# Designing a nanobody against ribosome-binding factor A

The target is ribosome-binding factor A from Xanthomonadales: MPAPMNFTRSDRIAVQLRKEIAVLVHQAVRDHALPSVSVSDVEVTRDLDLAKVFVTTLVSEESKAAVKALNEMAFEFRRVLSRTLKMRRVPEIRFHYDDSVDNGERIEQLLRENAPKED

The starting binder is a nanobody: QVQLQESGGGLVQAGGSLRLSCAASGNNFRIIYSGWYRQAPGKERELVASITSSNRIKYADSVKGRFTISRDNAKNTVYLQMNSLKPEDTAVYYCAAVARQRDPDDPDKFIDVAYWGQGTQVTVSS

The two are predicted to dock like this:
């Protein structure tokens, strides 16, 4: 059987970047008086060119402003990561709102559809 | 594929404590939601406690103040500490999770997939 495409390196990089970006975001929130923001996930593309950083806010109405501010800092985050990580090339950083936290009905639907059958 | 394995159930006297564990295993996934559900005989399955990847936590009213959900990301394991147990807590407890993983039909895309454990019996005697 043909093997699926290997994403192991991009997935390992995503784990590392999540840790490092969470630190930088926490510092930026403090330093720039941004809304309280948490990094929930990082996804890295197969070609390692882009890291999609998903964030949540404590108050969902603040999410668009928080994401916009973080994206305005994305180049600086990448530059800091280049100096602190031993990687040949750090992916471009792009922030997105993580709507999975605000969509509890979607989560419940997924669980219901896959629940063990009751007798 | 992600597999969930519960442990920690058993028989305990009223007022006692148990700690349930749910370990997730597999390759190339991230858990975005974990939940404990329970089903007593003849009753509907109900949410007991849940925690999201951003640490948002919910509890059923019947367990607030007695049960605590927590997570260890390094081990991909979620816990339910159950204190002050009552006979009414007797049920099969199921771990459920939603994992973010690559779509096998379009590997550049991520999808969310739900998984359930097999269940662990908790029996609280009076």

The site has two parts. A target helix offers Ile107, Leu110 and Leu111 to the binder's Tyr33, Val98, Ala114 and Trp116, while a more polar surface presents target Asp11 and Asp41 to binder Arg102 and Arg30. Numbering runs sequentially along each chain, not by an antibody scheme.

Nothing here is measured in a lab: the structures are computed, and each effect is judged by how a prediction model rates the interface. Each step mutates the working design, meaning the best binder so far.

1. What do Ile32Leu, Ser54Leu and Asp108Asn do together? Binder Ile32 grazes target Ser100, Arg106 and Ile107, Ser54 rests on target Thr56, and Asp108, in CDR3, skims target Phe7 and Arg46. The set is predicted to strengthen binding and becomes the working design. Leu32 settles on target Ser100, Leu54 adds target Val101, and Asn108 meets target Thr45 while hydrogen bonding to the backbone of Arg46 and Asp47. Added nonpolar contact and an amide suited to that loop may both help.

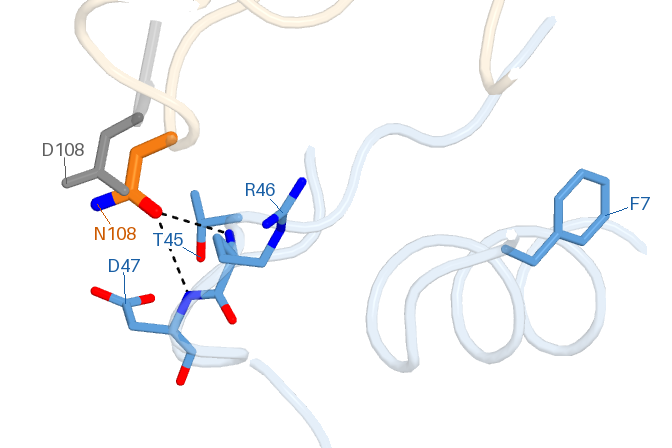
Asp108Asn, with the old side chain gray, the new one orange, and target Phe7, Thr45, Arg46 and Asp47 blue. Here and below, any dashes link polar atoms that lie close in one sampled model; a bond that most other predictions lack is treated as absent in the text.

2. How about Asn28Ala with Asp112Glu? In CDR1, Asn28 lies against target Phe7; in CDR3, Asp112 forms a salt bridge with target Arg106. Predicted binding strengthens, and both mutations stay. Ala28 only brushes target Asp11, and Glu112 keeps the bridge. Binder Arg100 now lies against target Glu43 and no longer near target Arg106, so relief of charge repulsion is a plausible reason, though neither mutation is tested alone.

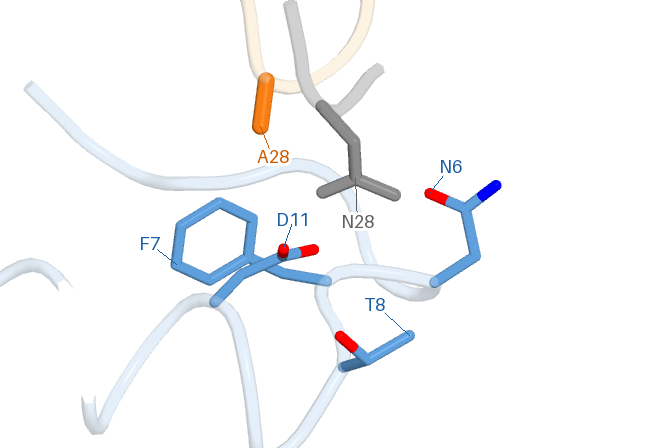
Asn28Ala beside target Asn6, Phe7, Thr8 and Asp11.

3. What happens with Thr52Glu in CDR2 and Pro107Val in CDR3, where the old residues touch target Val101 and Arg46 respectively? This step is predicted to weaken binding greatly and is dropped. Both new residues keep those partners, but binder Asn108 loses its hold on target residues 45 to 47. Proline may have shaped the loop for that hold, and glutamate may sit poorly against a nonpolar valine.

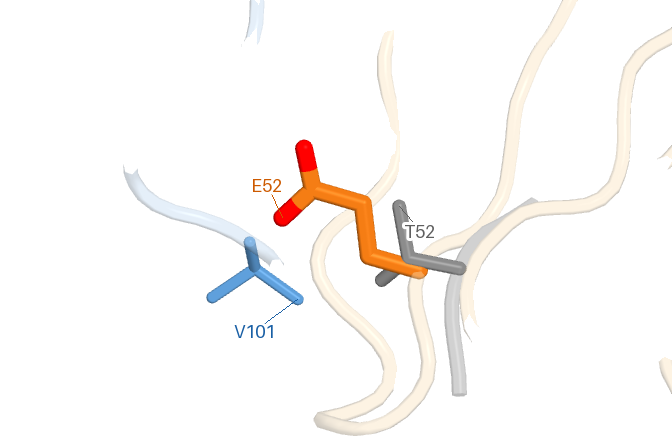
Thr52Glu beside target Val101.

4. Where do Arg30Gln, Arg56Tyr and Ala96Ile lead? Binder Arg30 forms salt bridges with target Asp41 and Asp98, Arg56 pairs with target Asp102, and Ala96 just reaches target Leu111. Binding is predicted to weaken sharply, so the working design stands. The model cannot place this binder reliably, leaving no new contacts to read. Removing positive charges that face acidic residues is a reasonable suspect, as is added bulk at position 96.

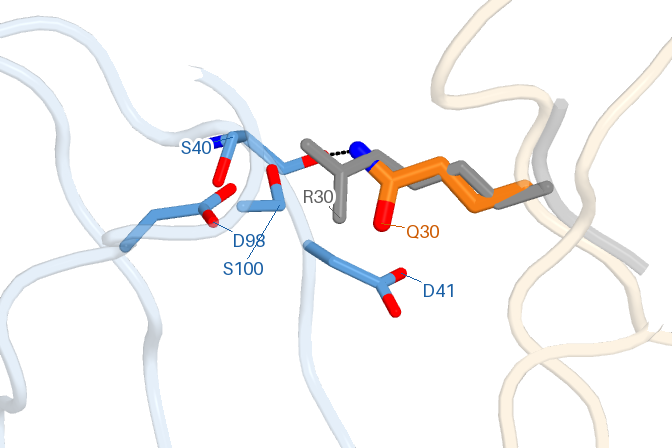
Arg30Gln with target Ser40, Asp41, Asp98 and Ser100.

5. What would you expect from Asn27Ile and Tyr33Trp, both in CDR1? Asn27 lightly touches target Pro4 and Asn6, while Tyr33 leans on target Ile107 and Leu111. Predicted binding is essentially unchanged, and the pair is not adopted. Ile27 grazes target Phe7, and Trp33 covers the same helix residues as tyrosine, suggesting that either aromatic ring can serve there.

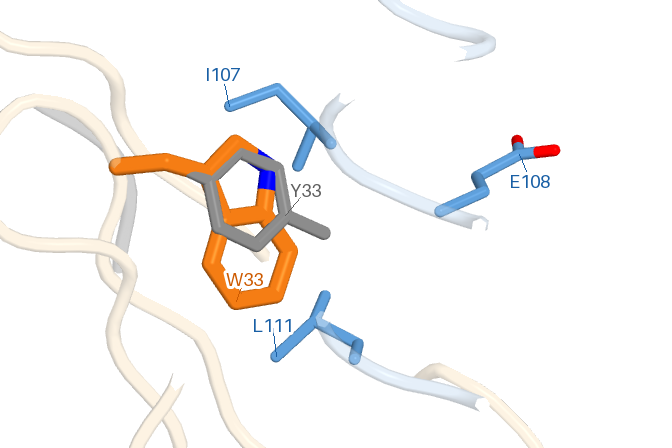
Tyr33Trp with target Ile107, Glu108 and Leu111.

6. How does the design respond to Ala28Ser and Glu112Pro? Binder Ala28 sits at the edge of target Asp11, and Glu112 pairs with target Arg106. The mutations are predicted to weaken binding and are set aside. Ser28 hydrogen bonds to target Asp11 and Pro112 touches target Leu110, but the salt bridge goes, as do framework contacts from Tyr37 to target Leu111 and Tyr94 to target Pro116. Those losses probably outweigh the gains.

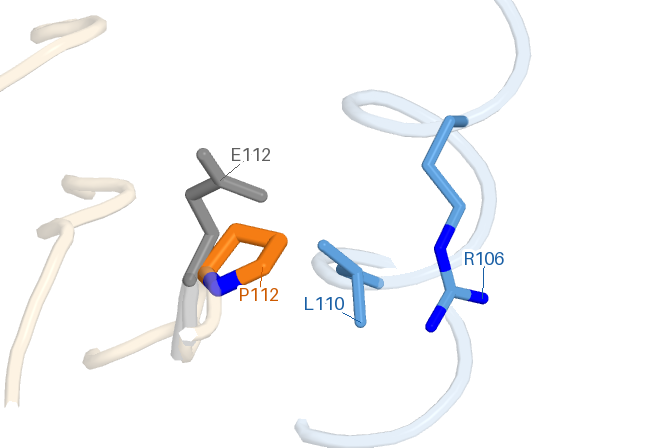
Glu112Pro with target Arg106 and Leu110.

7. And if the mutations are Asn27Val and Glu112Trp? Binder Asn27 has only glancing contact with target Pro4 and Asn6, and Glu112 again starts bridged to target Arg106. Weaker binding is predicted, and neither is kept. Val27 skims target Met5 and Asn6, while Trp112 spreads across target Ser100, Asn103, Arg106, Ile107 and Leu110. That broad coverage apparently fails to repay the loss of the charge pair and of binder Tyr94's contact with target Pro116.

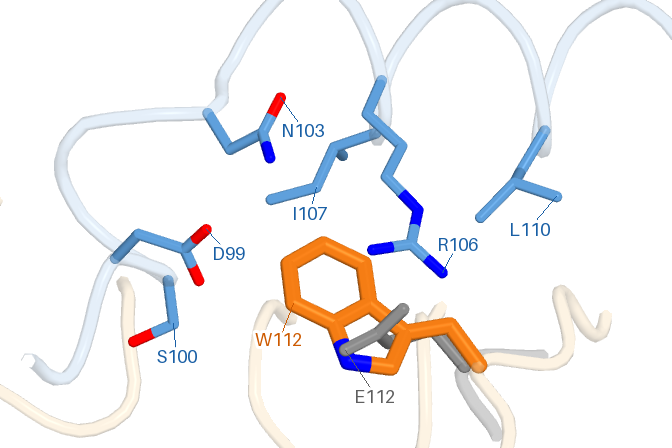
Glu112Trp among target Ser100, Asn103, Arg106, Ile107 and Leu110.

8. What comes of combining Gly26Ile, Ala28Pro, Ala96Leu and Ala114Ser? The first three old residues lightly touch target Pro4, Asp11 and Leu111 respectively, while Ala114 nestles against target Leu110, Leu111 and Asn114. The combination is predicted to weaken binding severely and is discarded. Leu96 gains target Leu111, but Ser114 hardly reaches it, and binder Tyr33 and Tyr37 lose it. Ile26 and Pro28 find no lasting partner. Disturbed packing on the helix may be the cost, despite new polar contacts with target Glu108 and Glu118.

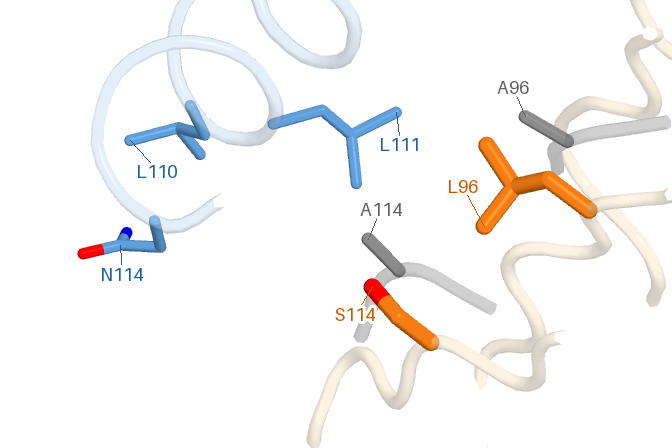
Ala114Ser and Ala96Leu with target Leu110, Leu111 and Asn114.

9. How do Tyr33Leu, Leu54Val and Ala114Asp fare? Binder Tyr33 and Ala114 lie on the target helix around Leu111, and Leu54 spans target Thr56 and Val101. Predicted binding weakens greatly, leaving the working design as it is. Leu33 touches target Ile107 and Glu108, Val54 keeps only target Val101, and Asp114 hydrogen bonds to target Asn114 but leaves the leucines. Binder Trp116 also loses its hydrogen bond to the backbone of target Leu111. Smaller side chains and a charge at a nonpolar patch probably loosen the fit.

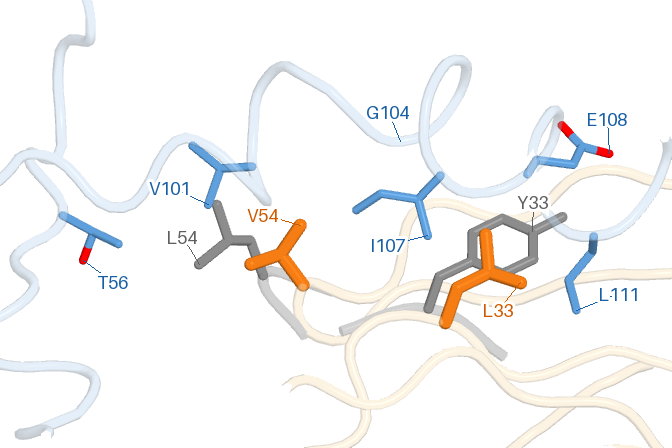
Tyr33Leu and Leu54Val with target Thr56, Val101, Ile107, Glu108 and Leu111.

10. What of Tyr33Phe, Thr52Val and Arg100Tyr, one in each CDR? Tyr33 contacts target Ile107 and Leu111, Thr52 contacts target Val101, and Arg100 forms a salt bridge with target Glu43. The step is predicted to weaken binding by a wide margin and is rejected. No dependable arrangement of the complex emerges. Losing the arginine's charge is the most obvious chemical change, but the hydroxyls removed at 33 and 52 could matter too.

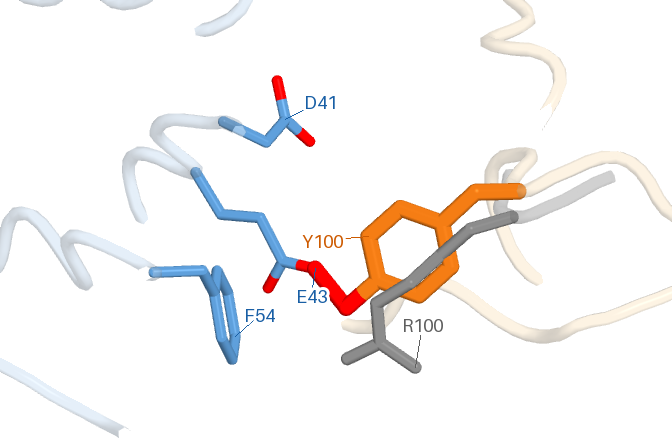
Arg100Tyr with target Asp41, Glu43 and Phe54.

11. Which way do Ala28Ser, Ala99Val and Glu112Asp move things? Binder Ala28 brushes target Asp11, Ala99 has no regular partner, and Glu112 bridges to target Arg106. Binding is predicted to weaken, so the set is dropped. Ser28 touches target Phe7 and hydrogen bonds to target Asp11, Val99 stays clear, and Asp112 retains the bridge. However, binder Arg100 is again near target Arg106 and less snug against target Glu43. This mirrors step 2 and suggests that the longer acid helps keep the arginines apart.

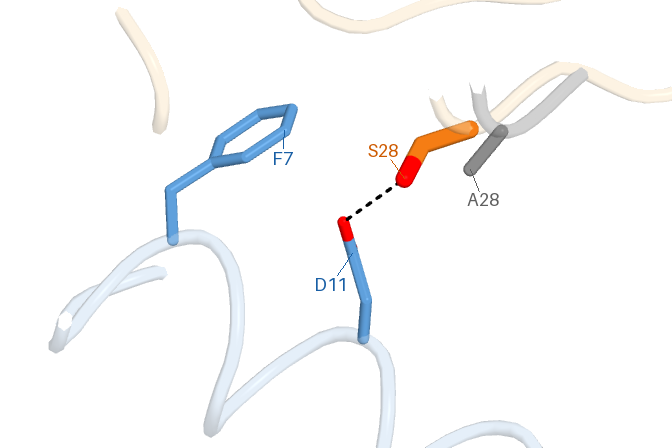
Ala28Ser beside target Phe7 and Asp11.

12. What follows from Leu32Val and Val98Glu? Binder Leu32 rests on target Ser100, and Val98, in CDR3, on target Ile107 and Leu111. The pair is predicted to weaken binding drastically and is not retained. With the binder's placement uncertain, we can only infer a cause: a carboxylate is costly to bury against nonpolar side chains, and shortening residue 32 may add to the penalty.

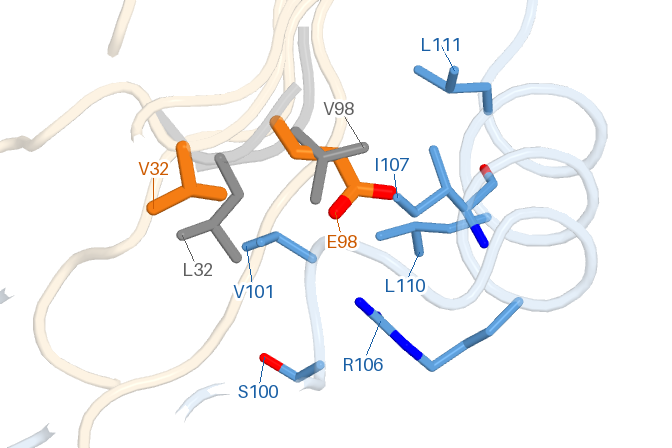
Val98Glu and Leu32Val with target Ser100, Arg106, Ile107 and Leu111.

13. What do you make of Leu54Met, Ala99Val, Lys109Glu and Val113Ala? Binder Leu54 touches target Thr56 and Val101, while the three CDR3 residues make no sustained target contact. Together they are predicted to strengthen binding, and all join the working design. Met54 keeps the same partners, Glu109 just reaches target Lys52, and Val99 and Ala113 remain clear. Binder Tyr37 loses target Leu111, but Ser25 now meets target Pro4, and Gly26 makes backbone hydrogen bonds with target Pro4 and Asn6. That pairing may supply the gain, though the contacts do not explain how these mutations produce it.

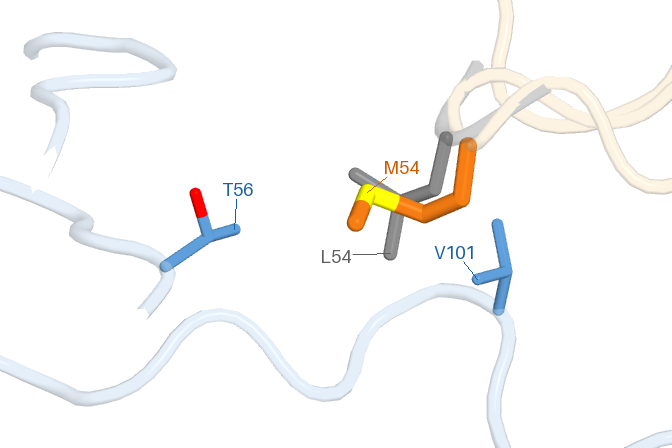
Leu54Met with target Thr56 and Val101.

14. What is the effect of Gly26Leu with Arg30Ile? Binder Gly26 pairs with the target backbone at Pro4 and Asn6, and Arg30 bridges to target Asp41 and Asp98. Much weaker binding is predicted, and both are dropped. The model gives no trustworthy placement. As in step 4, losing Arg30 is a likely cause, although leucine at 26 could also upset the backbone pairing.

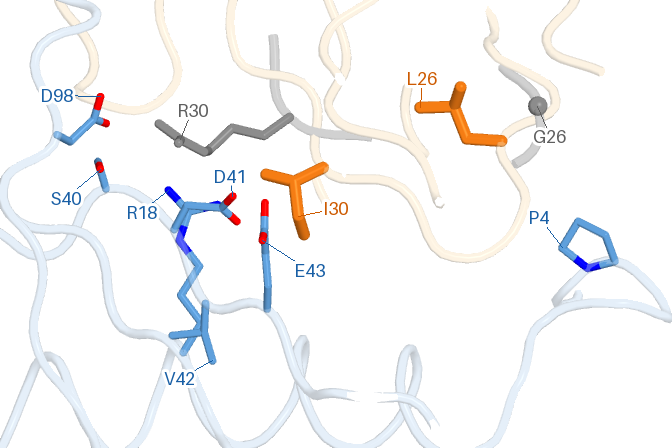
Arg30Ile and Gly26Leu with target Pro4, Arg18, Asp41 and Asp98.

15. What if Leu32Ile, Asn108Asp and Glu112Asp restore three starting residues? Binder Leu32 touches target Ser100, Asn108 holds target Thr45, Arg46 and Asp47, and Glu112 by now only grazes target Arg106 and Leu110. The reversions are predicted to weaken binding greatly and are not kept. Ile32 retains its partner, and Asp108 and Asp112 form salt bridges with target Arg46 and Arg106 respectively. Yet residue 108 loses target Thr45 and Asp47, binder Arg100 again approaches target Arg106, and binder Ser25 and Gly26 release the target's N-terminus. The new bridges apparently cannot compensate.

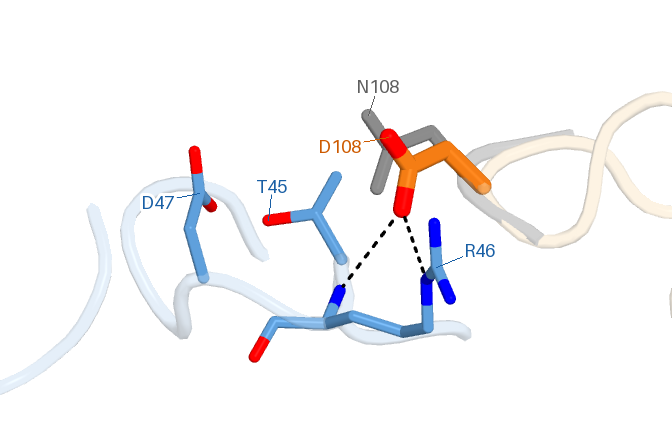
Asn108Asp with target Thr45, Arg46 and Asp47.

The best design overall comes from step 13, carries the mutations of steps 1, 2 and 13, and is predicted to bind far more strongly than the start: QVQLQESGGGLVQAGGSLRLSCAASGNAFRILYSGWYRQAPGKERELVASITSMNRIKYADSVKGRFTISRDNAKNTVYLQMNSLKPEDTAVYYCAAVVRQRDPDDPNEFIEAAYWGQGTQVTVSS

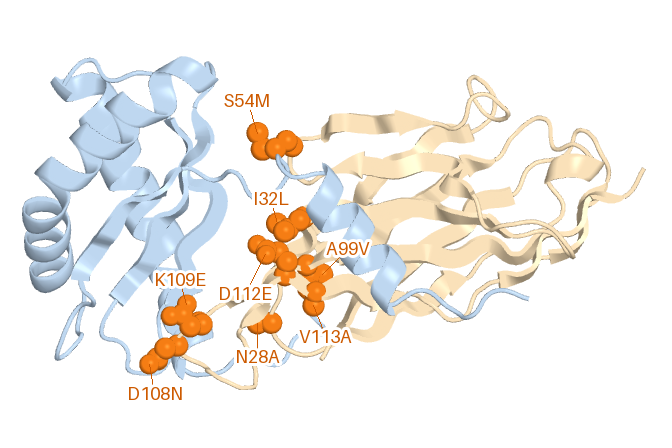
The final complex, with the target pale blue, the binder pale orange, and side chains that differ from the start as orange spheres.

What, then, does this target want? On its helix around Ile107, Leu110 and Leu111, the predictions favor a largely nonpolar binder face: an aromatic ring at 33, valine at 98, alanine at 114 and tryptophan at 116. Leucine or methionine at binder position 54 suits target Thr56 and Val101, and leucine at 32 suits target Ser100.

On the polar side, they favor binder arginines at 30, 100 and 102, facing target Asp41 and Asp98, Glu43, and Asp11 respectively. They also favor binder Pro107 and Asn108 at the target's 45 to 47 loop, glutamate at 112, and small Gly26 and Ala28 along the target's N-terminal backbone.

The predictions disfavor removing the arginines at 30 or 100, placing polar or charged groups against the helix's nonpolar patch, enlarging binder Ala96, and replacing binder Glu112 with aspartate, proline or tryptophan. Because every step combines mutations, each of these preferences remains an inference.